A protein surface that mixes oily side chains with charged ones poses a chemical problem: a binder has to cover the nonpolar parts while making up for the water it strips from the polar ones. The largely helical site considered here, on an anti-sigma factor antagonist from Leptospira, is such a surface.

Target sequence: MSGKERVVISLNYEVLNGDHENLRAFLNSHLEGSPSLVVLDLQEVQVLTSIALGALVAFANRLRSQGTRLETVNVSPKLLEIIKIVSLDQTLGIR

Starting antibody Fv: VH: QVQLVQSGAEVKKPGSSVKVSCKASGYTSDIHVDSWVRQAPGQGLEYLGYIFEALGRINYNDKFKGRVTITADKSTSTAYMELSSLRSEDTAVYYCARFDQDEDLGAFAVWGQGTMVTVSS VL: DVVMTQSPLSLPVTLGQPASISCRSSQSLVGRNGVILLYWFQQRPGQSPRRLIYKGSNRSSGVPDRFSGSGSGTDFTLKISRVEAEDVGVYYCMQYLESPHTFGQGTKLEIK

A model of the two together, with the target as the first chain:
């Protein structure tokens, strides 16, 4: 468990392709320490479903409303293509 | 493999509107973006905008903002582009093009056949 | 808007000879994770555009290996190693770094 300043959430297909409520709960469980920065790590993910993408966008919007910084790292070329064409790169904090 | 089939050619008067359809058939993922591009006679390609229906996102090239409306009907797998307040310089072939998250069907891999829109007095 | 500049705009080529088309962007097309956000299209006379190259250098399915894309940053090149009669048409580069996505002016390839 990292300290309160920064938390890294490693995403994989088991989490992303599961039940929507389980994905939402998984993401939110990382906020108990009130981190100032959340990092989404997509190293193990090449594609998303529309439900998973929507959940990540909703999570990003929640973090923004709470003043929590978000970064998303290790985005595959396939996912970056989608994110750029629909202008979600600022929303998801793409690095 | 997805195919995009567009509605037929149209002749319009200045000041009127045109609505071009683009029907997809074949494989359809739930992550796809339908874009519109036009080409005036003897000219290059010009981007109009996109719709990403899965997340309700629509974007327009500012050059056409206020005159272009892009919509989609999921039940018929059809996207639409409507251009209002037509001028003679809007005479062009209008194309739809699709992005699909499948790598072989990525950005602008599939194009419709084009719809000629002629605006004349 | 990202400005895309192609040269030459007209390219007469002898059948069987190589051809090279340049595309320059007003800003880098390399995304944050190193992905090159540049595409090449071919439009044969009377046809819709056809994607040739995606993400800078990857050939689309069904595109002959005589077509290759290269470059990074702001300078990109499409090469045809040996021009065939079926290659006649107009070639466009396109960026999708940001909306609105923009195209180069086009390069018309003709057989001498």
């Amino acid at each position: 468990m990292s300290g309160k300043e920064r938390v890294v959430i490693s995403l994989n297909y088991e989490v992303l392709n599961g039940d929507h409520e389980n994905l939402r709960a998984f993401l939110n469980s990382h906020l108990e320490g009130s981190p100032s920065l959340v990092v989404l790590d997509l190293q193990e993910v090449q594609v998303l479903t529309s439900i998973a993408l929507g959940a990540l966008v909703a999570f990003a919007n929640r973090l923004r409303s709470q003043g929590t910084r978000l970064e998303t790292v290790n985005v595959s070329p396939k996912l970056l293509e989608i994110i750029k064409i629909v202008s979600l790169d600022q929303t998801l904090g793409i690095r | 493999q997805v195919q995009l089939v567009q509605s037929g050619a149209e002749v319009k008067k200045p000041g009127s509107s045109v609505k071009v359809s683009c029907k997809a058939s074949g494989y359809t993922s739930d992550i796809h973006v339908d874009s519109w591009v036009r080409q005036a006679p003897g000219q290059g390609l010009e981007y109009l905008g996109y719709i990403f229906e899965a997340l309700g996102r629509i974007n327009y090239n500012d050059k056409f903002k206020g005159r272009v409306t892009i919509t989609a009907d999921k039940s018929t797998s059809t996207a639409y582009m409507e251009l209002s307040s037509l001028r003679s310089e809007d005479t062009a072939v209008y194309y739809c093009a699709r992005f699909d998250q499948d790598e072989d069907l990525g950005a602008f891999a599939v194009w419709g056949q084009g719809t000629m829109v002629t605006v004349s007095s | 808007d990202v400005v895309m500049t192609q040269s030459p705009l007209s390219l007469p080529v002898t059948l069987g000879q190589p051809a090279s088309i340049s595309c320059r962007s007003s800003q880098s097309l390399v995304g944050r994770n190193g992905v090159i956000l540049l595409y090449w299209f071919q439009q044969r006379p009377g046809q819709s555009p056809r994607r040739l190259i995606y993400k800078g250098s990857n050939r689309s399915s069904g595109v002959p290996d005589r077509f290759s894309g290269s470059g990074s940053g702001t300078d990109f090149t499409l090469k045809i190693s040996r021009v065939e009669a079926e290659d006649v048409g107009v070639y466009y580069c396109m960026q999708y770094l940001e909306s609105p996505h923009t195209f180069g002016q086009g390069t018309k390839l003709e057989i001498k």

Every structure and every change in binding described here is computed, and none is measured. Residues are numbered sequentially along each chain. Antibody residues are marked heavy-chain or light-chain, and the baseline is the best design so far.

Q: What does light-chain Tyr39His, in CDR-L1, do to the starting design?

A: Predicted binding stays about the same, and the baseline is kept. The tyrosine hydrogen bonds to target Glu81, which histidine hardly reaches, and a few contacts shift elsewhere. That hydrogen bond appears dispensable.

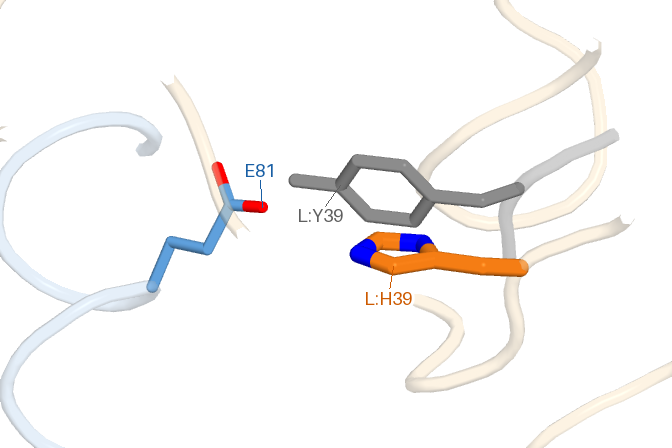
Light-chain Tyr39His beside target Glu81, with the old side chain gray, the new one orange and target residues blue. The close-ups each come from a single predicted structure, whose polar contacts are dashed; the text goes by what most predictions agree on, which may be fewer bonds.

Q: What if heavy-chain Ile31Gly in CDR-H1 is paired with heavy-chain Phe99Ile in CDR-H3?

A: The result is a poorer predicted binder. In the baseline, the isoleucine rests against target Thr49, Ser50 and Ile82, and the phenylalanine covers target Glu81, Ile82 and Ile85. The variant cannot be placed reliably on the target. Both substitutions remove nonpolar bulk, which probably costs packing, but their effects cannot be separated.

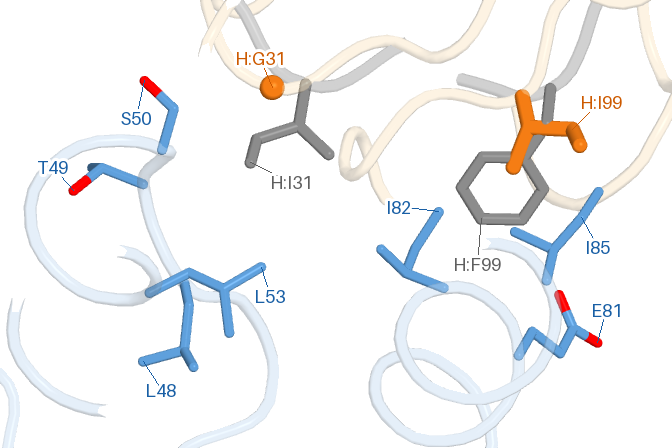
Heavy-chain Ile31Gly and Phe99Ile, with target residues including Thr49, Ser50, Glu81, Ile82 and Ile85.

Q: How does light-chain Tyr96Lys, in CDR-L3, fare?

A: This design is expected to be a weaker binder. The tyrosine lies against target Glu81 and hydrogen bonds to it. Lysine might seem a natural partner for glutamate, but no dependable binding geometry emerges. Its charge may be costly to bury here.

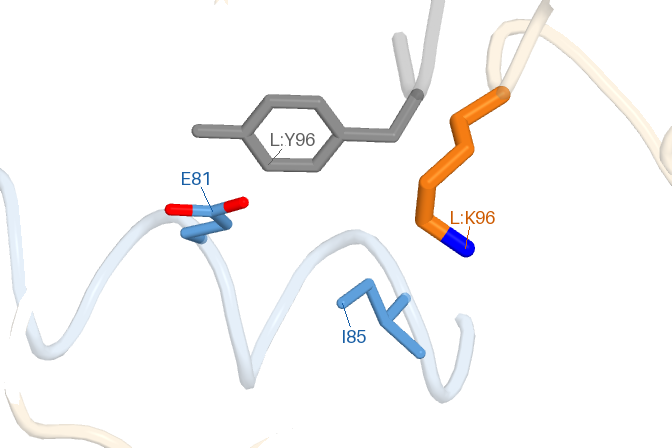
Light-chain Tyr96Lys near target Glu81 and Ile85.

Q: What follows from heavy-chain Asp30Tyr, in CDR-H1?

A: It gives a poorer predicted binder. Aspartate hydrogen bonds to both the backbone and the side chain of target Ser50. The variant's placement is uncertain, but a bulky ring is unlikely to reproduce the grip of a compact carboxylate.

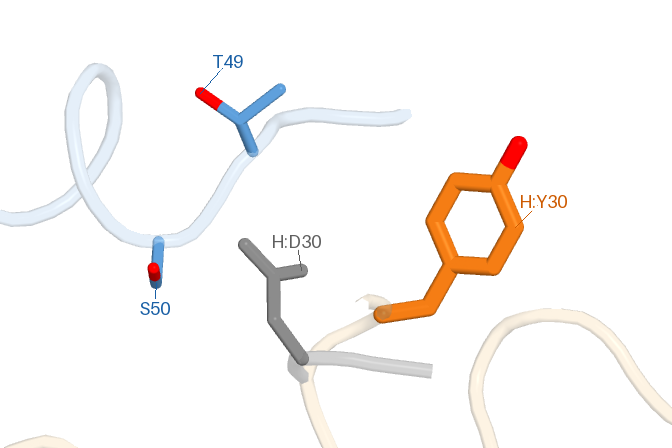
Heavy-chain Asp30Tyr, overlaid on the baseline pose, with target Thr49 and Ser50.

Q: How do heavy-chain Phe52Ile in CDR-H2 and heavy-chain Glu103Asp in CDR-H3 act together?

A: A weaker binder is expected, and its contacts cannot be assigned with confidence. The phenylalanine meets target Leu53 and Val86, whereas the glutamate only grazes target Lys78. Lost aromatic packing is a plausible cause, although neither substitution is tested alone.

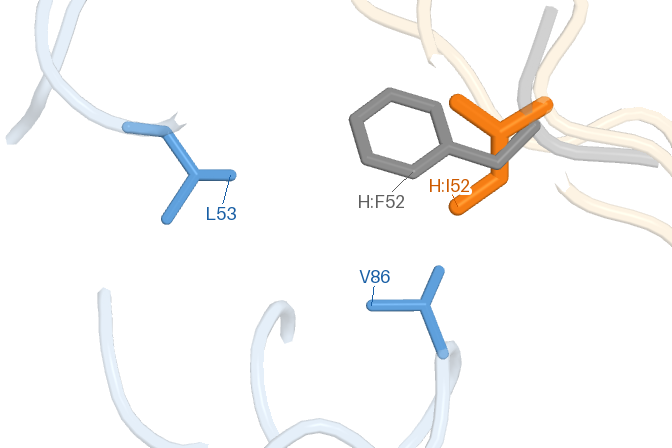
Heavy-chain Phe52Ile, overlaid on the baseline pose, with target Leu53 and Val86.

Q: What about heavy-chain Leu55Asn, also in CDR-H2?

A: This is a poorer predicted binder, with no trustworthy model of its complex. Leucine makes a nonpolar contact with target Leu53. Asparagine is similar in size, but its amide needs hydrogen-bond partners, so it probably suits this neighbour less well.

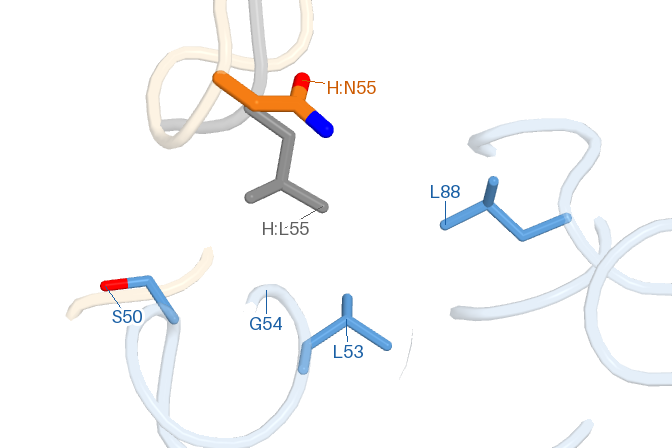
Heavy-chain Leu55Asn with target Ser50, Leu53, Gly54 and Leu88.

Q: What happens when heavy-chain Asp30Tyr is combined with heavy-chain Phe52Glu?

A: The combination is expected to be a weaker binder, so the starting design remains the baseline. How the variant would sit is unclear. It gives up the carboxylate that holds target Ser50, already unfavorable alone, and puts a charge in place of the ring touching target Leu53 and Val86. How much the second substitution adds is unknown.

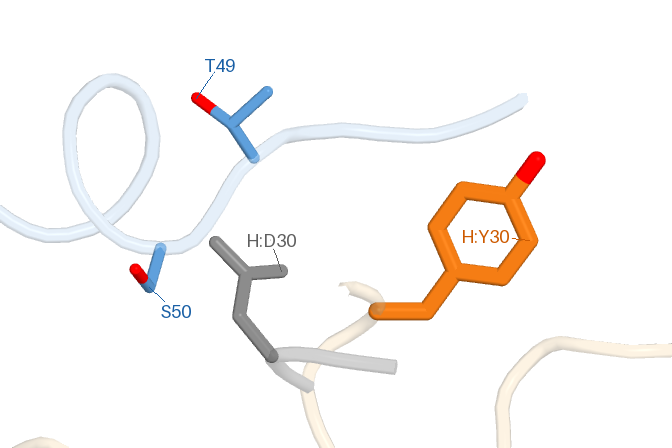
Heavy-chain Asp30Tyr, with the variant superimposed on the baseline pose, beside target Thr49 and Ser50.

Q: What comes of heavy-chain Phe99Tyr in CDR-H3 together with light-chain Arg32Val in CDR-L1?

A: This design is a far better predicted binder and becomes the baseline. Tyrosine keeps the ring's contacts with target Glu81, Ile82 and Ile85. Valine loses arginine's hydrogen bond to the backbone of target Ile94, but nestles against target Leu80, Ile94 and Arg95. Removing a positive charge beside that target arginine may help, although this pair cannot apportion the gain.

Elsewhere, heavy-chain Val33 reaches target Val86, and light-chain His101 hydrogen bonds to the backbone of target Ile85, a residue that heavy-chain Tyr50 no longer touches.

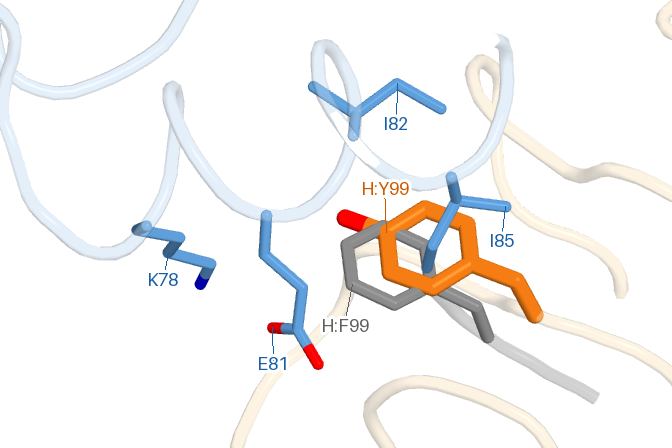
Heavy-chain Phe99Tyr among target Lys78, Glu81, Ile82 and Ile85.

Q: How does this baseline respond to light-chain Leu97Tyr, in CDR-L3?

A: The variant is expected to be a stronger binder, and the substitution is carried forward. The backbone here hydrogen bonds to target Lys84 with either residue. Tyrosine also lies against that lysine, whose long hydrocarbon stem can suit an aromatic ring, and this added contact may explain the gain.

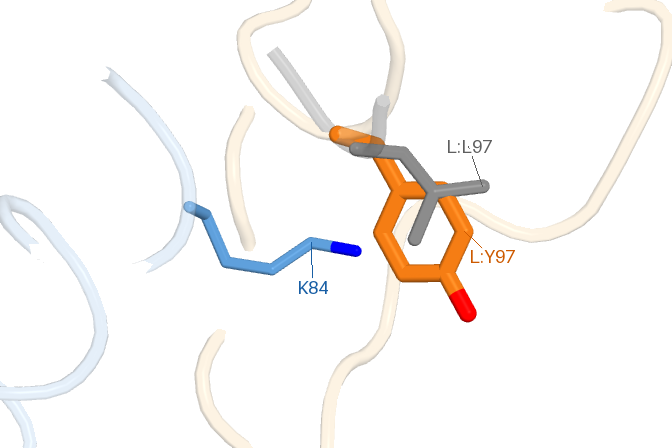
Light-chain Leu97Tyr beside target Lys84.

Q: What is the effect of light-chain Ser99Thr, in the same loop?

A: Predicted binding is essentially unchanged, and the baseline keeps serine. Both residues only brush target Ser87, so an extra methyl group probably has little to act on.

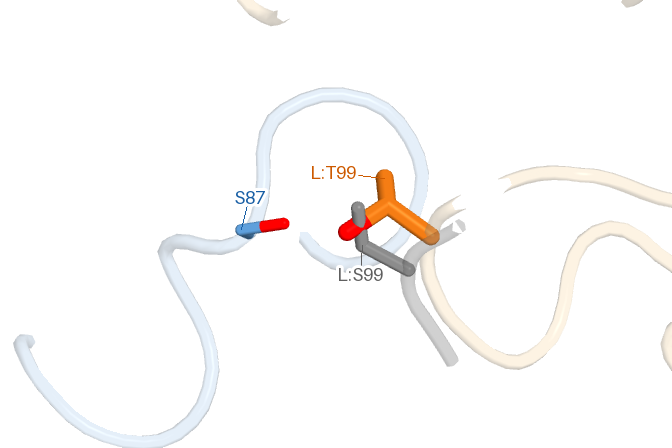
Light-chain Ser99Thr near target Ser87.

Q: Where does heavy-chain Gln101Val, in CDR-H3, lead?

A: It leads to a poorer predicted binder. Glutamine touches target Val47 and hydrogen bonds to the backbone of target Leu48. Valine, shorter and lacking an amide, loses both interactions and contacts target Lys78 instead, which apparently does not compensate.

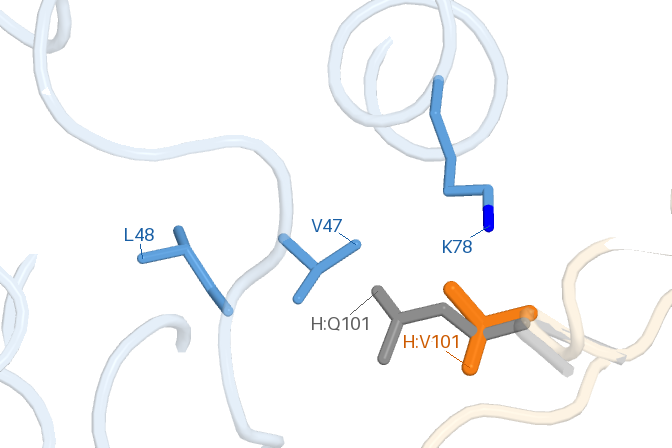
Heavy-chain Gln101Val with target Val47, Leu48 and Lys78.

Q: What if heavy-chain Tyr99Phe restores the starting residue at that position?

A: The design is expected to be a weaker binder, so tyrosine stays. This comparison isolates the hydroxyl group and suggests that it contributes to the earlier paired gain. Both rings touch target Glu81, Ile82 and Ile85, so the contacts do not explain the preference.

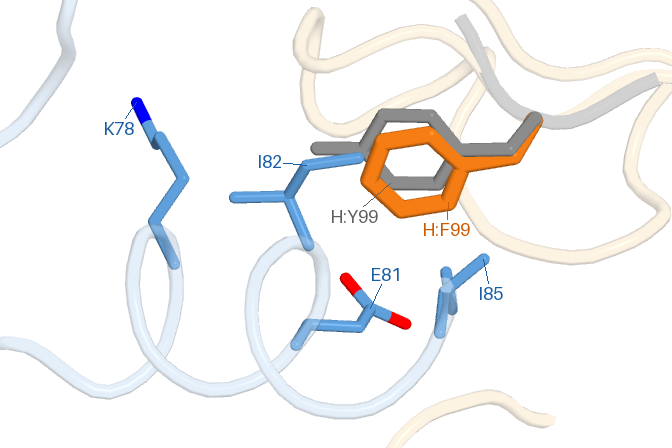
Heavy-chain Tyr99Phe among target Lys78, Glu81, Ile82 and Ile85.

Q: How does light-chain Tyr96Thr, in CDR-L3, compare with the baseline?

A: It is a better predicted binder and takes over as the baseline. By this stage the tyrosine rests on target Ile85 rather than Glu81, and threonine keeps that contact. Light-chain Asn33 gains a hydrogen bond to the backbone of target Ser76 and a contact with target Leu80, while light-chain Val32 parts from target Ile94.

A smaller, neutral side chain may let the neighbouring loop settle differently. That would fit the result with long, charged lysine, although lysine is tested on a different baseline.

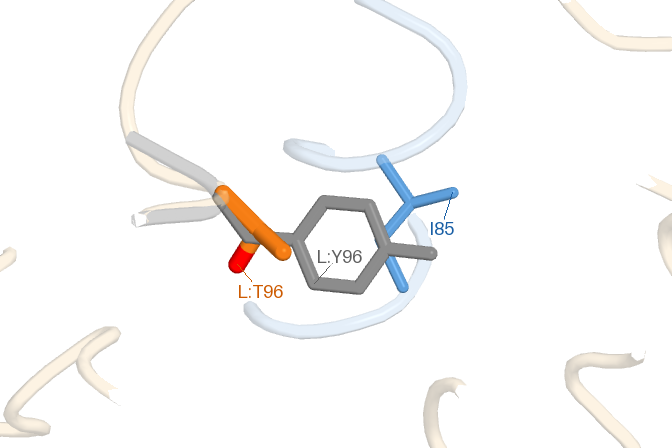
Light-chain Tyr96Thr beside target Ile85.

Q: What does light-chain Tyr97Glu do at the next position?

A: It makes an about equally good predicted binder, and tyrosine is retained. Glutamate preserves the backbone hydrogen bond and the packing with target Lys84, and adds a salt bridge to it. Meanwhile, light-chain Asn33 loses its newly gained contacts, and light-chain Val32 picks up target Leu80 and Ile94. Those shifts, or the cost of drawing charges out of water, may offset the salt bridge.

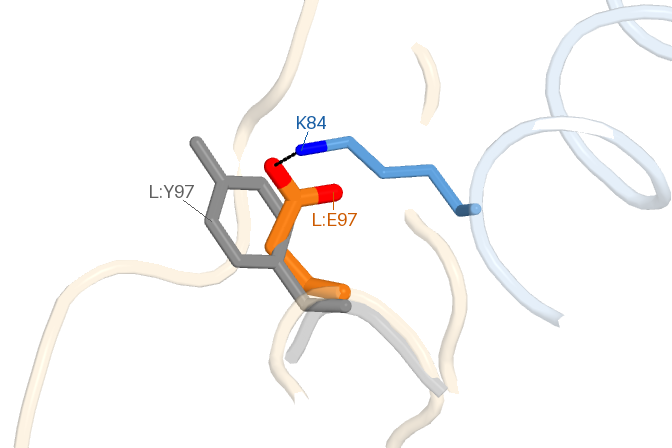
Light-chain Tyr97Glu beside target Lys84.

Q: How does light-chain Leu37Arg, in CDR-L1, turn out?

A: This design is expected to be a far weaker binder and is set aside. Leucine lies against both target Glu81 and Lys84. Arginine keeps only the lysine contact and forms no salt bridge with the glutamate, so repulsion between like charges is a plausible cause.

The changes extend across the interface. Heavy-chain Leu55 loses target Ser50 and Gly54, and the backbone of heavy-chain Gln101 loses a hydrogen bond to target Lys78, although heavy-chain Val33 gains contact with target Ile82.

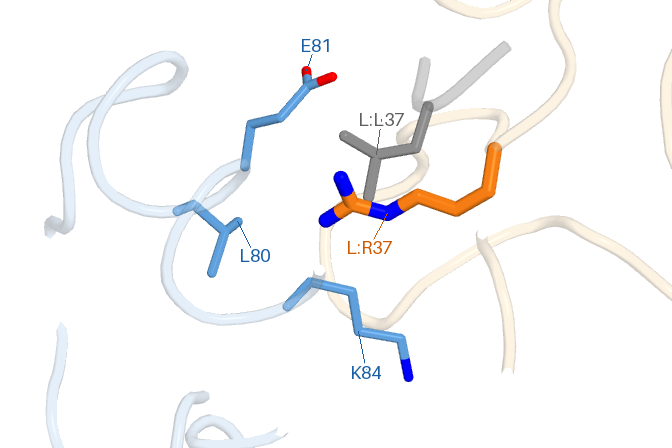
Light-chain Leu37Arg with target Leu80, Glu81 and Lys84.

The best design overall carries heavy-chain Phe99Tyr with light-chain Arg32Val, Tyr96Thr and Leu97Tyr. It is a far better predicted binder than the start, and its interface is modelled with confidence.

Final sequence: VH: QVQLVQSGAEVKKPGSSVKVSCKASGYTSDIHVDSWVRQAPGQGLEYLGYIFEALGRINYNDKFKGRVTITADKSTSTAYMELSSLRSEDTAVYYCARYDQDEDLGAFAVWGQGTMVTVSS VL: DVVMTQSPLSLPVTLGQPASISCRSSQSLVGVNGVILLYWFQQRPGQSPRRLIYKGSNRSSGVPDRFSGSGSGTDFTLKISRVEAEDVGVYYCMQTYESPHTFGQGTKLEIK

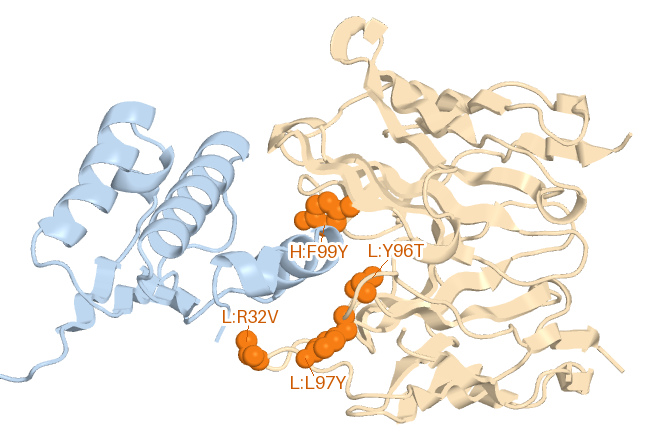
The final complex, with the target pale blue, the binder pale orange and side chains that differ from the start as orange spheres.

For this target, the predictions favor nonpolar cover over the helices. That means a ring at heavy-chain 99 against target Glu81, Ile82 and Ile85, with tyrosine preferred to phenylalanine, and heavy-chain Leu55 against target Leu53. Heavy-chain Ile31 and Phe52 also look worth keeping, though that evidence comes only from paired substitutions. Polar groups are favored where they reach the target backbone, as heavy-chain Asp30 does at target Ser50 and heavy-chain Gln101 does at target Leu48.

The predictions also favor leucine at light-chain 37, small neutral threonine at light-chain 96, and a side chain at light-chain 97 that lies along target Lys84, whether tyrosine or glutamate. Light-chain Val32 belongs to the best design, but its own contribution is untested. They disfavor positive charge at light-chain 37 or 96, a polar amide at heavy-chain 55, and loss of the heavy-chain hydrogen bonds to target Ser50 and Leu48.